Substitutions in an antibody Fv designed against an Actinomycetes glutaredoxin-like protein

Glutaredoxin-like protein (target): MADSQASTSPQSSDRQAIEVYWRPGCPFCRRLMRALRGSGLTLREVNIWEDAEAAARVRSVADGNETVPTVFIGDRALVNPSSRQVFAAIGHQPPPRLWDRLRGR

Starting Fv, with heavy (HC) and light (LC) chains each numbered sequentially: VH: EVQLVESGGGLVQPGGSLRLSCATSGYTISNLFLHWMRQAPGKGLEWVAGIMASRSYISYADSVKGRFTISVDKSKNTLYLQMNSLRAEDTAVYYCARYDFYGGRRSNLDRNVWGQGTLVTVSS VL: DIQMTQSPSSLSASVGDRVTITCRASQDIGKSLNWYQQKPGKAPKLLIYYASRLQSGVPSRFSGSGSGTDYTLTISSLQPEDFATYYCQQDYSDIYTFGAGTKVEIK

All structures and effects described here are computed predictions, and none has been measured experimentally.

1. It would seem that LC Asp94→Asn leaves predicted affinity for the target about where it was. In CDR-L3, Asp94 forms a salt bridge with target Arg31, whereas the neutral Asn rests against target Pro27 in the same helix. The salt bridge may contribute little, or the new contact may offset its loss. The starting Fv remains the template, the best design so far and the basis for the next candidate.

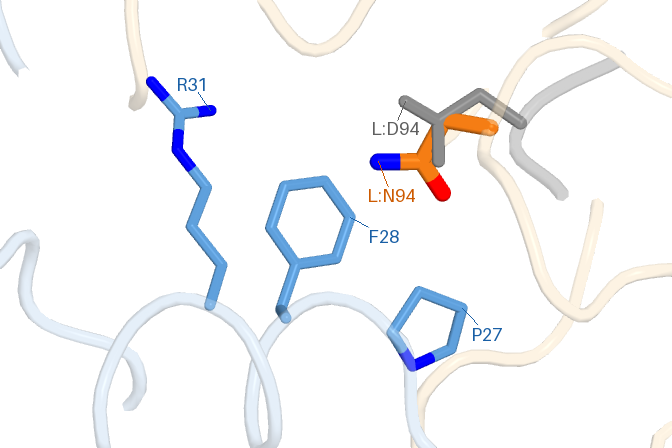
LC Asp94→Asn beside target Pro27, Phe28 and Arg31, with the old side chain in gray, the new one in orange and target residues in blue. The close-ups each come from a single predicted structure, whose polar contacts are dashed; a bond that most other predictions lack is treated as absent in the text.

2. In silico, the affinity of the HC Phe33→Trp/LC Asp94→Phe variant improves over the template. HC Trp33 in CDR-H1 keeps the contact with target Phe28, while LC Phe94 trades the salt bridge for packing against Pro27, Phe28 and Arg31. The pose shifts: HC Thr28 gains a hydrogen bond to target Asp63, HC Phe101 leaves Pro27 and Phe28, and HC Gly103 loses its backbone hydrogen bond to Trp49. Larger aromatic side chains plausibly suit this nonpolar helical surface, although the comparison cannot separate the two substitutions. Both are carried forward.

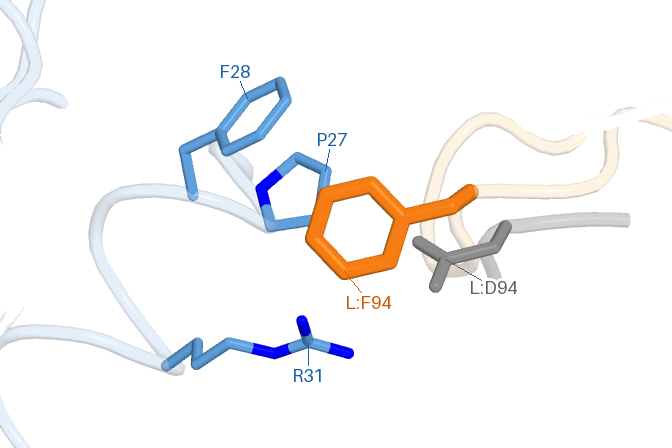
LC Asp94→Phe with target Pro27, Phe28 and Arg31.

3. Binding to the target is next assessed for HC Asn31→Phe; this variant is predicted to bind more strongly than the template. Asn31 in CDR-H1 only grazes target Asp63 and Thr67. Phe lies against loop residues Ala62, Asp63 and Asn65 and strand residue Val79, and its backbone forms a hydrogen bond with Thr67. HC Trp33 also reaches Pro27, and the HC Gly104 backbone bonds to Glu66. The ring appears to cover a surface that the small amide leaves unused. This candidate becomes the template.

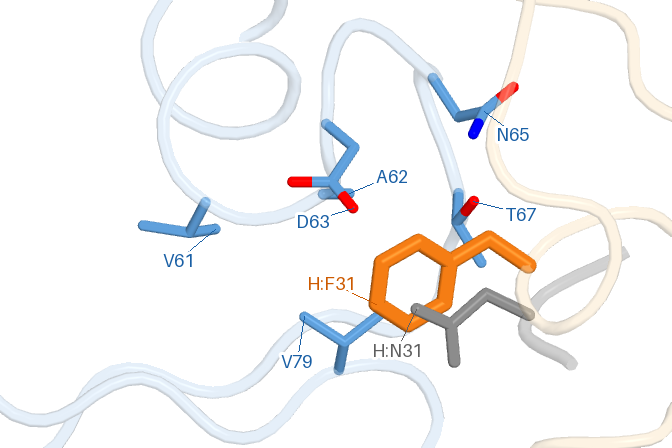
HC Asn31→Phe with target Val61, Ala62, Asp63, Asn65, Thr67 and Val79.

4. Within the binder, the HC Phe31→Asn/LC Ser93→Thr/LC Phe94→Asn change decreases predicted affinity. HC Asn31 makes only marginal contacts and lacks the backbone bond to Thr67. LC Asn94 still meets Pro27 and Phe28 but not Arg31, and LC Thr93 loses the faint contacts of Ser with Pro27 and Arg30. Removal of the two rings is the likeliest cause, which a new hydrogen bond from HC Arg55 to Asn80 does not offset. The template is kept.

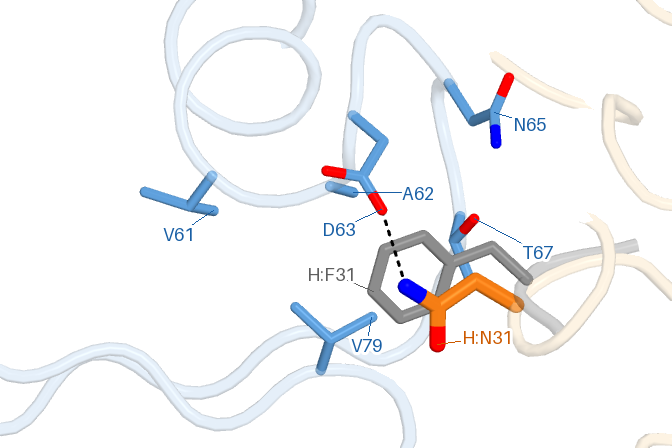
HC Phe31→Asn with target Val61, Ala62, Asp63, Asn65, Thr67 and Val79.

5. It would seem that LC Phe94→Asn alone leaves predicted affinity far lower. Asn scarcely reaches Pro27 and Phe28, and CDR-H1 loses contacts with target Asp63 and Gly64. The Phe ring therefore matters in this template, perhaps by steadying the whole pose. The contacts do not clearly explain why the decline exceeds that of candidate 4, which includes the same substitution. Phe94 stays.

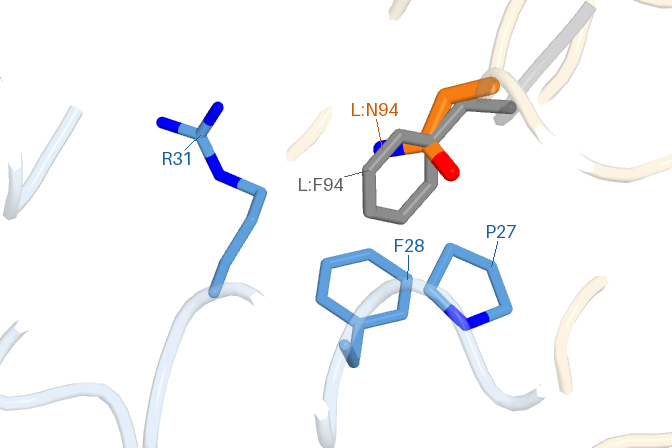
LC Phe94→Asn with target Pro27, Phe28 and Arg31.

6. In silico, the affinity of HC Phe101→Tyr/HC Arg111→Tyr/LC Phe94→Ala declines sharply relative to the template. In CDR-H3, Tyr101 gives up the contact that Phe makes with target Arg23, while Tyr111 lies against that arginine and forms a hydrogen bond with it. LC Ala94 is too short to do more than brush Pro27, Phe28 and Arg31. Given candidate 5, the missing ring at LC 94 could account for much of the loss, and the tyrosines cannot be judged separately. None is retained.

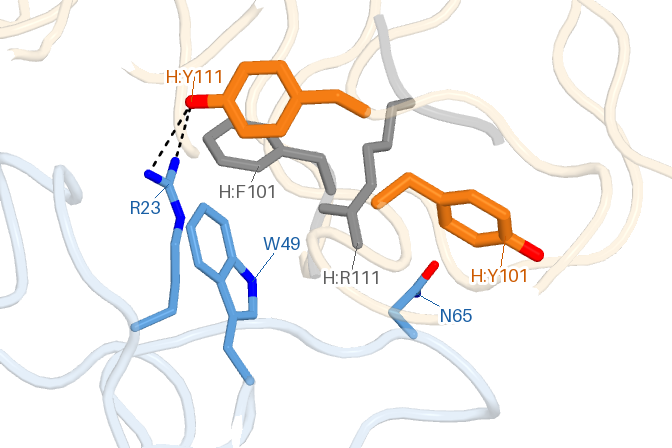
HC Phe101→Tyr/Arg111→Tyr with target Arg23, Trp49 and Asn65.

7. When binding is assessed for HC Tyr57→Phe, the variant is predicted to bind about as strongly as the template. Either ring at this CDR-H2 position rests on target Phe28, suggesting that the hydroxyl is dispensable. The bond between the HC Gly104 backbone and Glu66 disappears without evident cost. The template is unchanged.

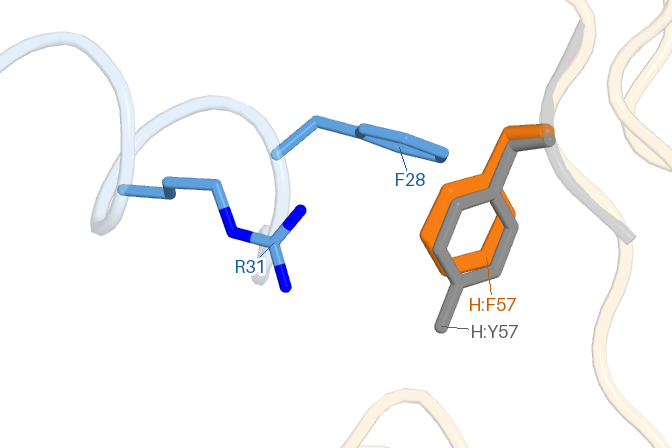
HC Tyr57→Phe with target Phe28 and Arg31.

8. Within the binder, the HC Met52→Phe/Tyr57→Phe/Arg105→Pro change increases predicted affinity. Phe52 in CDR-H2 keeps the contacts of Met with target Phe28 and Asn80 and adds Thr67, while Phe57 now meets Arg31 as well as Phe28. In CDR-H3, Pro105 lies against target Trp49, where Arg made no stable contact. CDR-H1 loses some packing along the Asp63–Asn65 loop. Since Tyr57→Phe alone is neutral, the gain probably involves fuller packing at HC 52, the proline against the indole ring, or both. All three substitutions enter the template.

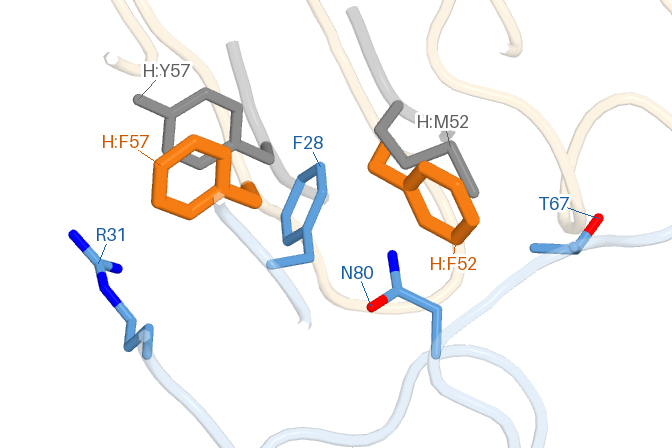
HC Met52→Phe/Tyr57→Phe with target Phe28, Arg31, Thr67 and Asn80.

9. It would seem that HC Ser54→Asp/HC Arg55→Phe/LC Ser32→Pro leaves predicted affinity much lower. Arg55 in CDR-H2 extends along target Phe28 and the Asn80–Pro81–Ser82 loop, despite the nearby positive charge of Arg31. Neither Phe55 nor Asp54 holds a contact with the target. In CDR-L1, Pro32 touches target Gly25 but cannot donate the hydrogen bond that Ser makes to its backbone. Either the lost reach of Arg55 or this missing bond could be responsible. The template is kept.

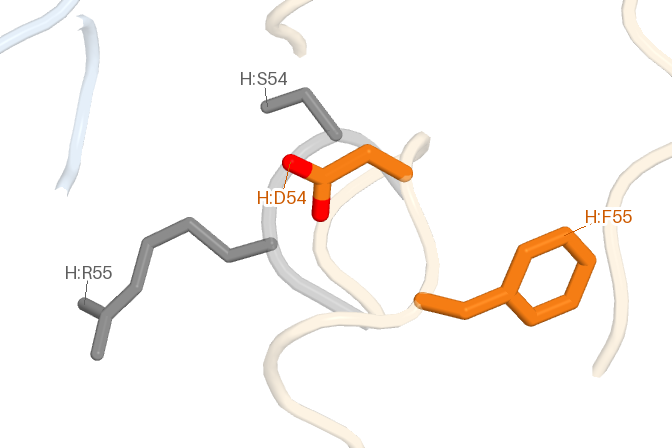
HC Arg55→Phe/Ser54→Asp, with the old binder laid onto the new pose and no target residue close enough to be drawn.

10. In silico, the affinity of HC Phe57→Leu/Tyr102→Arg falls below that of the template. Leu57 leaves target Phe28 and Arg31 and only skims Asn80. Arg102 in CDR-H3 exchanges the packing of Tyr against Thr67 and Val68 for contact with Glu66, without forming a salt bridge. HC Arg55 also loses packing against Phe28 and Asn80, though it bonds to the Asn80 backbone. Reduced aromatic coverage at one or both sites is a reasonable explanation, and neither substitution is adopted.

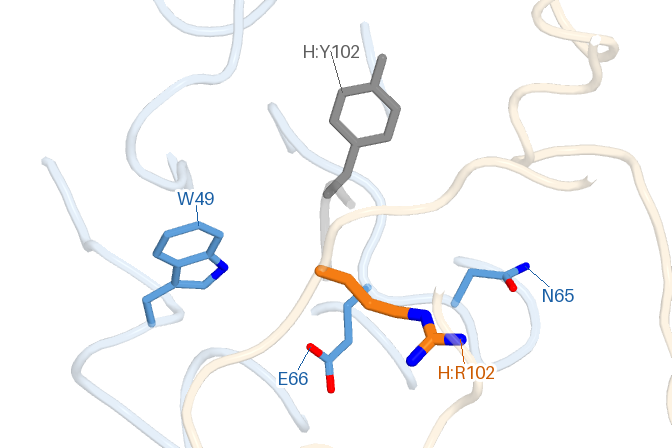
HC Tyr102→Arg with target Trp49, Asn65 and Glu66, the old binder being laid onto the new pose.

11. Binding is assessed for LC Tyr50→Thr; the variant is predicted to bind less strongly than the template. Tyr50 in CDR-L2 spans target loop residues Pro24, Gly25 and Trp49, whereas Thr reaches only Trp49. The hydrogen bond from HC Ser107 to Glu66 is also lost. A short, branched side chain seems unable to bridge the two target loops, and Tyr50 stays.

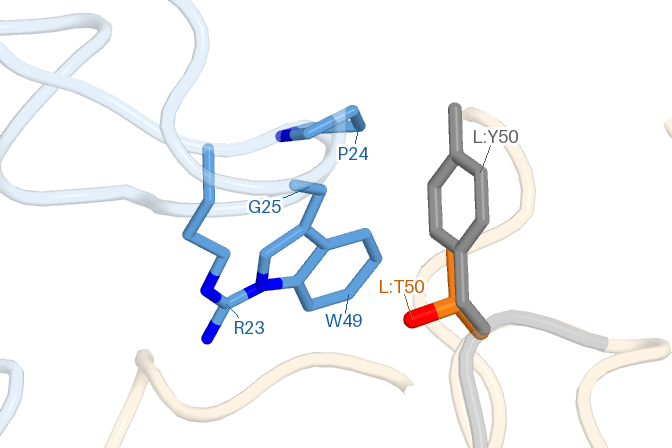
LC Tyr50→Thr with target Arg23, Pro24, Gly25 and Trp49.

12. Within the binder, the HC Phe31→Gly/Phe52→Leu/Gly103→Glu change lowers predicted affinity. Gly31 abandons target Ala62, Asp63 and Val79, and its backbone bonds to Asn80 instead of Thr67. Leu52 retains Phe28 and Asn80 but misses Thr67. Glu103 lies against Trp49 without the backbone hydrogen bond made by Gly, and HC Arg106 comes near the like-charged target Arg59. Each site gives up an interaction, so no single cause can be assigned. The template is unchanged.

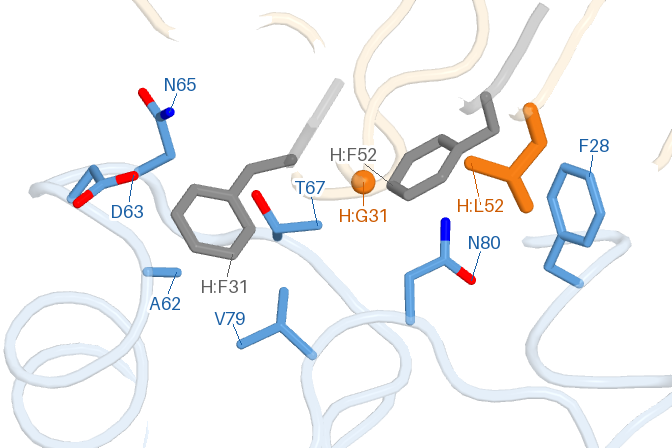
HC Phe31→Gly/Phe52→Leu with target Phe28, Ala62, Asp63, Asn65, Thr67, Val79 and Asn80.

13. It would seem that HC Arg111→Ser/LC Tyr92→Arg leaves predicted affinity essentially where it was. HC Arg111 has only a marginal contact with target Glu66 to lose. LC Arg92 preserves both the packing and the backbone hydrogen bond with target Arg30, despite their like charges, suggesting that a ring is not required here. New contacts of HC Tyr102 with Asn65 and the Glu66 backbone may balance hydrogen bonds lost by HC Gly103, HC Ser107 and LC Ser32. The template is retained.

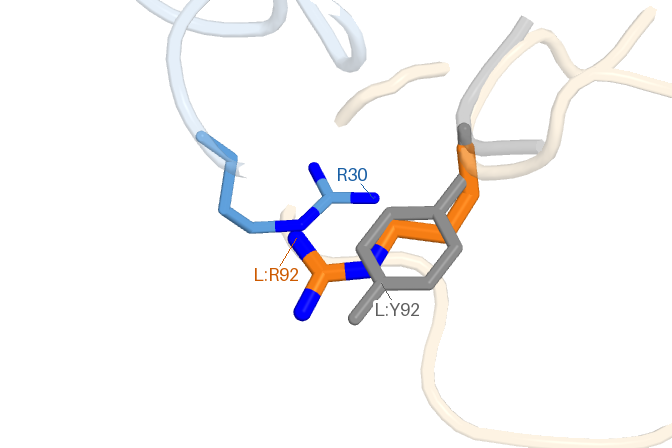
LC Tyr92→Arg with target Arg30.

14. In silico, the affinity of HC Phe31→Trp/LC Tyr50→Gln declines relative to the template. HC Trp31 keeps the contacts of Phe and adds a hydrogen bond to target Asp63. LC Gln50, like Thr in candidate 11, holds Trp49 but loses Pro24 and Gly25. The light-chain substitution is thus the more likely cause, and the value of Trp31 alone remains unknown. Neither is carried forward.

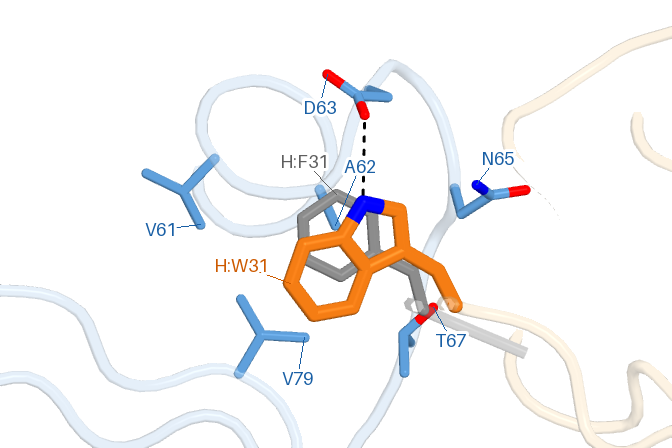
HC Phe31→Trp with target Val61, Ala62, Asp63, Asn65, Thr67 and Val79.

15. When binding is assessed for LC Ser32→Lys, the variant is predicted to bind far less strongly than the template. Ser32 forms a hydrogen bond with the backbone of target Gly25; with Lys, the complex cannot be modelled reliably, so its contacts are uncertain. A long, charged side chain may not fit so close to the target backbone, a reading compatible with the Pro32 variant in candidate 9. Ser32 stays.

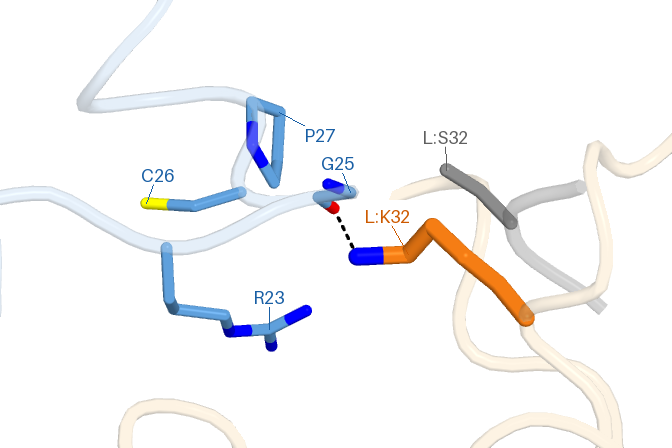
LC Ser32→Lys with target Arg23, Gly25, Cys26 and Pro27.

16. Within the binder, the HC Thr28→Arg/HC Ser107→Tyr/LC Tyr50→Phe change reduces predicted affinity. HC Arg28 loses the hydrogen bond of Thr to target Asp63, and HC Tyr107 replaces that of Ser to Glu66 with packing against Arg59. HC Arg55 also loses contact with Asn80. LC Phe50 preserves the contacts with Pro24, Gly25 and Trp49, which points tentatively to the loss of the small heavy-chain hydroxyl residues as the cause. The template is kept.

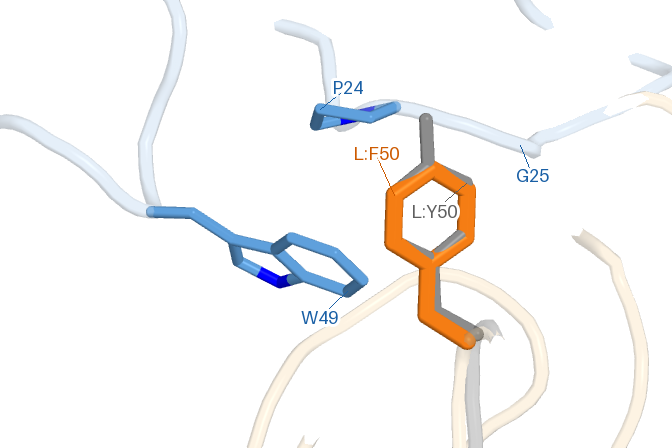
LC Tyr50→Phe with target Pro24, Gly25 and Trp49.

17. It would seem that HC Phe31→Glu/LC Tyr50→Leu/LC Phe94→Met leaves predicted affinity far lower. HC Glu31 retains target Ala62, Val79 and the backbone bond to Thr67 but loses Asp63, which may repel it. LC Leu50 loses Gly25, while LC Met94 touches the same residues as Phe. Elsewhere, HC Ser30 replaces HC Thr28 in bonding to Asp63, and HC Arg55 leaves Phe28. These modest contact changes do not fully explain so large a decline, although flexible side chains may fit less closely than the rings they replace. None is adopted.

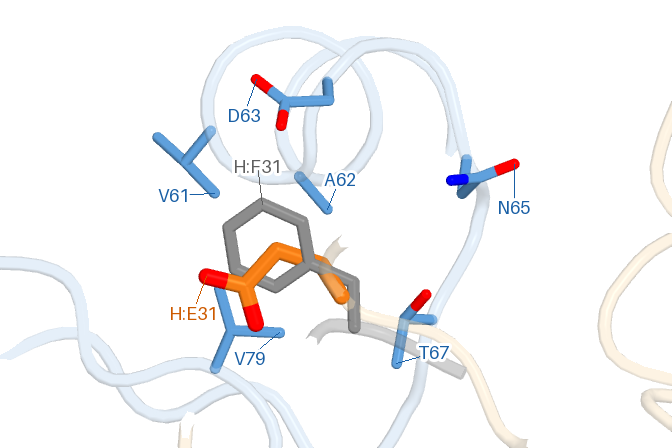
HC Phe31→Glu with target Val61, Ala62, Asp63, Asn65, Thr67 and Val79.

The best design overall is candidate 8, which carries HC Asn31→Phe/Phe33→Trp/Met52→Phe/Tyr57→Phe/Arg105→Pro and LC Asp94→Phe. Its interface is modelled with confidence, and its predicted affinity is far higher than that of the starting Fv.

Final sequence: VH: EVQLVESGGGLVQPGGSLRLSCATSGYTISFLWLHWMRQAPGKGLEWVAGIFASRSFISYADSVKGRFTISVDKSKNTLYLQMNSLRAEDTAVYYCARYDFYGGPRSNLDRNVWGQGTLVTVSS VL: DIQMTQSPSSLSASVGDRVTITCRASQDIGKSLNWYQQKPGKAPKLLIYYASRLQSGVPSRFSGSGSGTDYTLTISSLQPEDFATYYCQQDYSFIYTFGAGTKVEIK

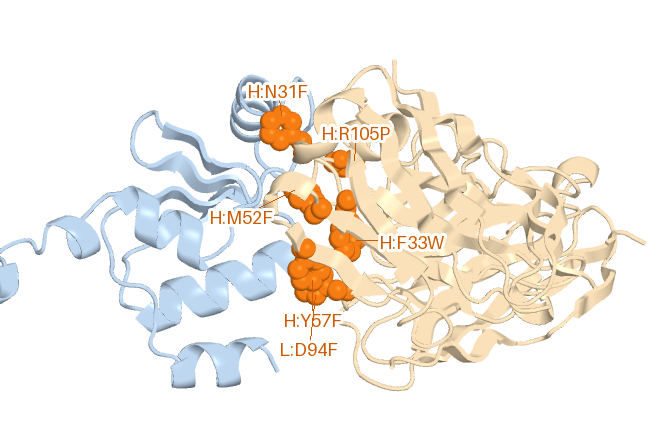
The whole final complex, with the target in pale blue, the binder in pale orange and side chains that differ from the start as orange spheres.

For this target, the predictions favor aromatic coverage of three surfaces. The helical patch at Pro27, Phe28 and Arg31 takes Phe at LC 94, alongside rings at HC 33, 52 and 57 and the long side chain of HC Arg55. The Ala62–Asp63 loop and Val79 take Phe at HC 31. Pro24, Gly25 and Trp49 take a ring at LC 50, with HC Pro105 also meeting Trp49. Single substitutions support the choices at HC 31, LC 50 and LC 94; the others rest on combined changes.

Around these surfaces, the predictions favor small residues that make hydrogen bonds: above all LC Ser32 to the Gly25 backbone and, less certainly, HC Thr28 to Asp63, HC Ser107 to Glu66 and HC Gly103 to Trp49. LC 92, HC 111 and the hydroxyl at HC 57 appear tolerant of change. The predictions disfavor replacing the principal rings with small or polar side chains, placing a long, charged residue at LC 32, and preserving the salt bridge to Arg31 at the expense of aromatic packing.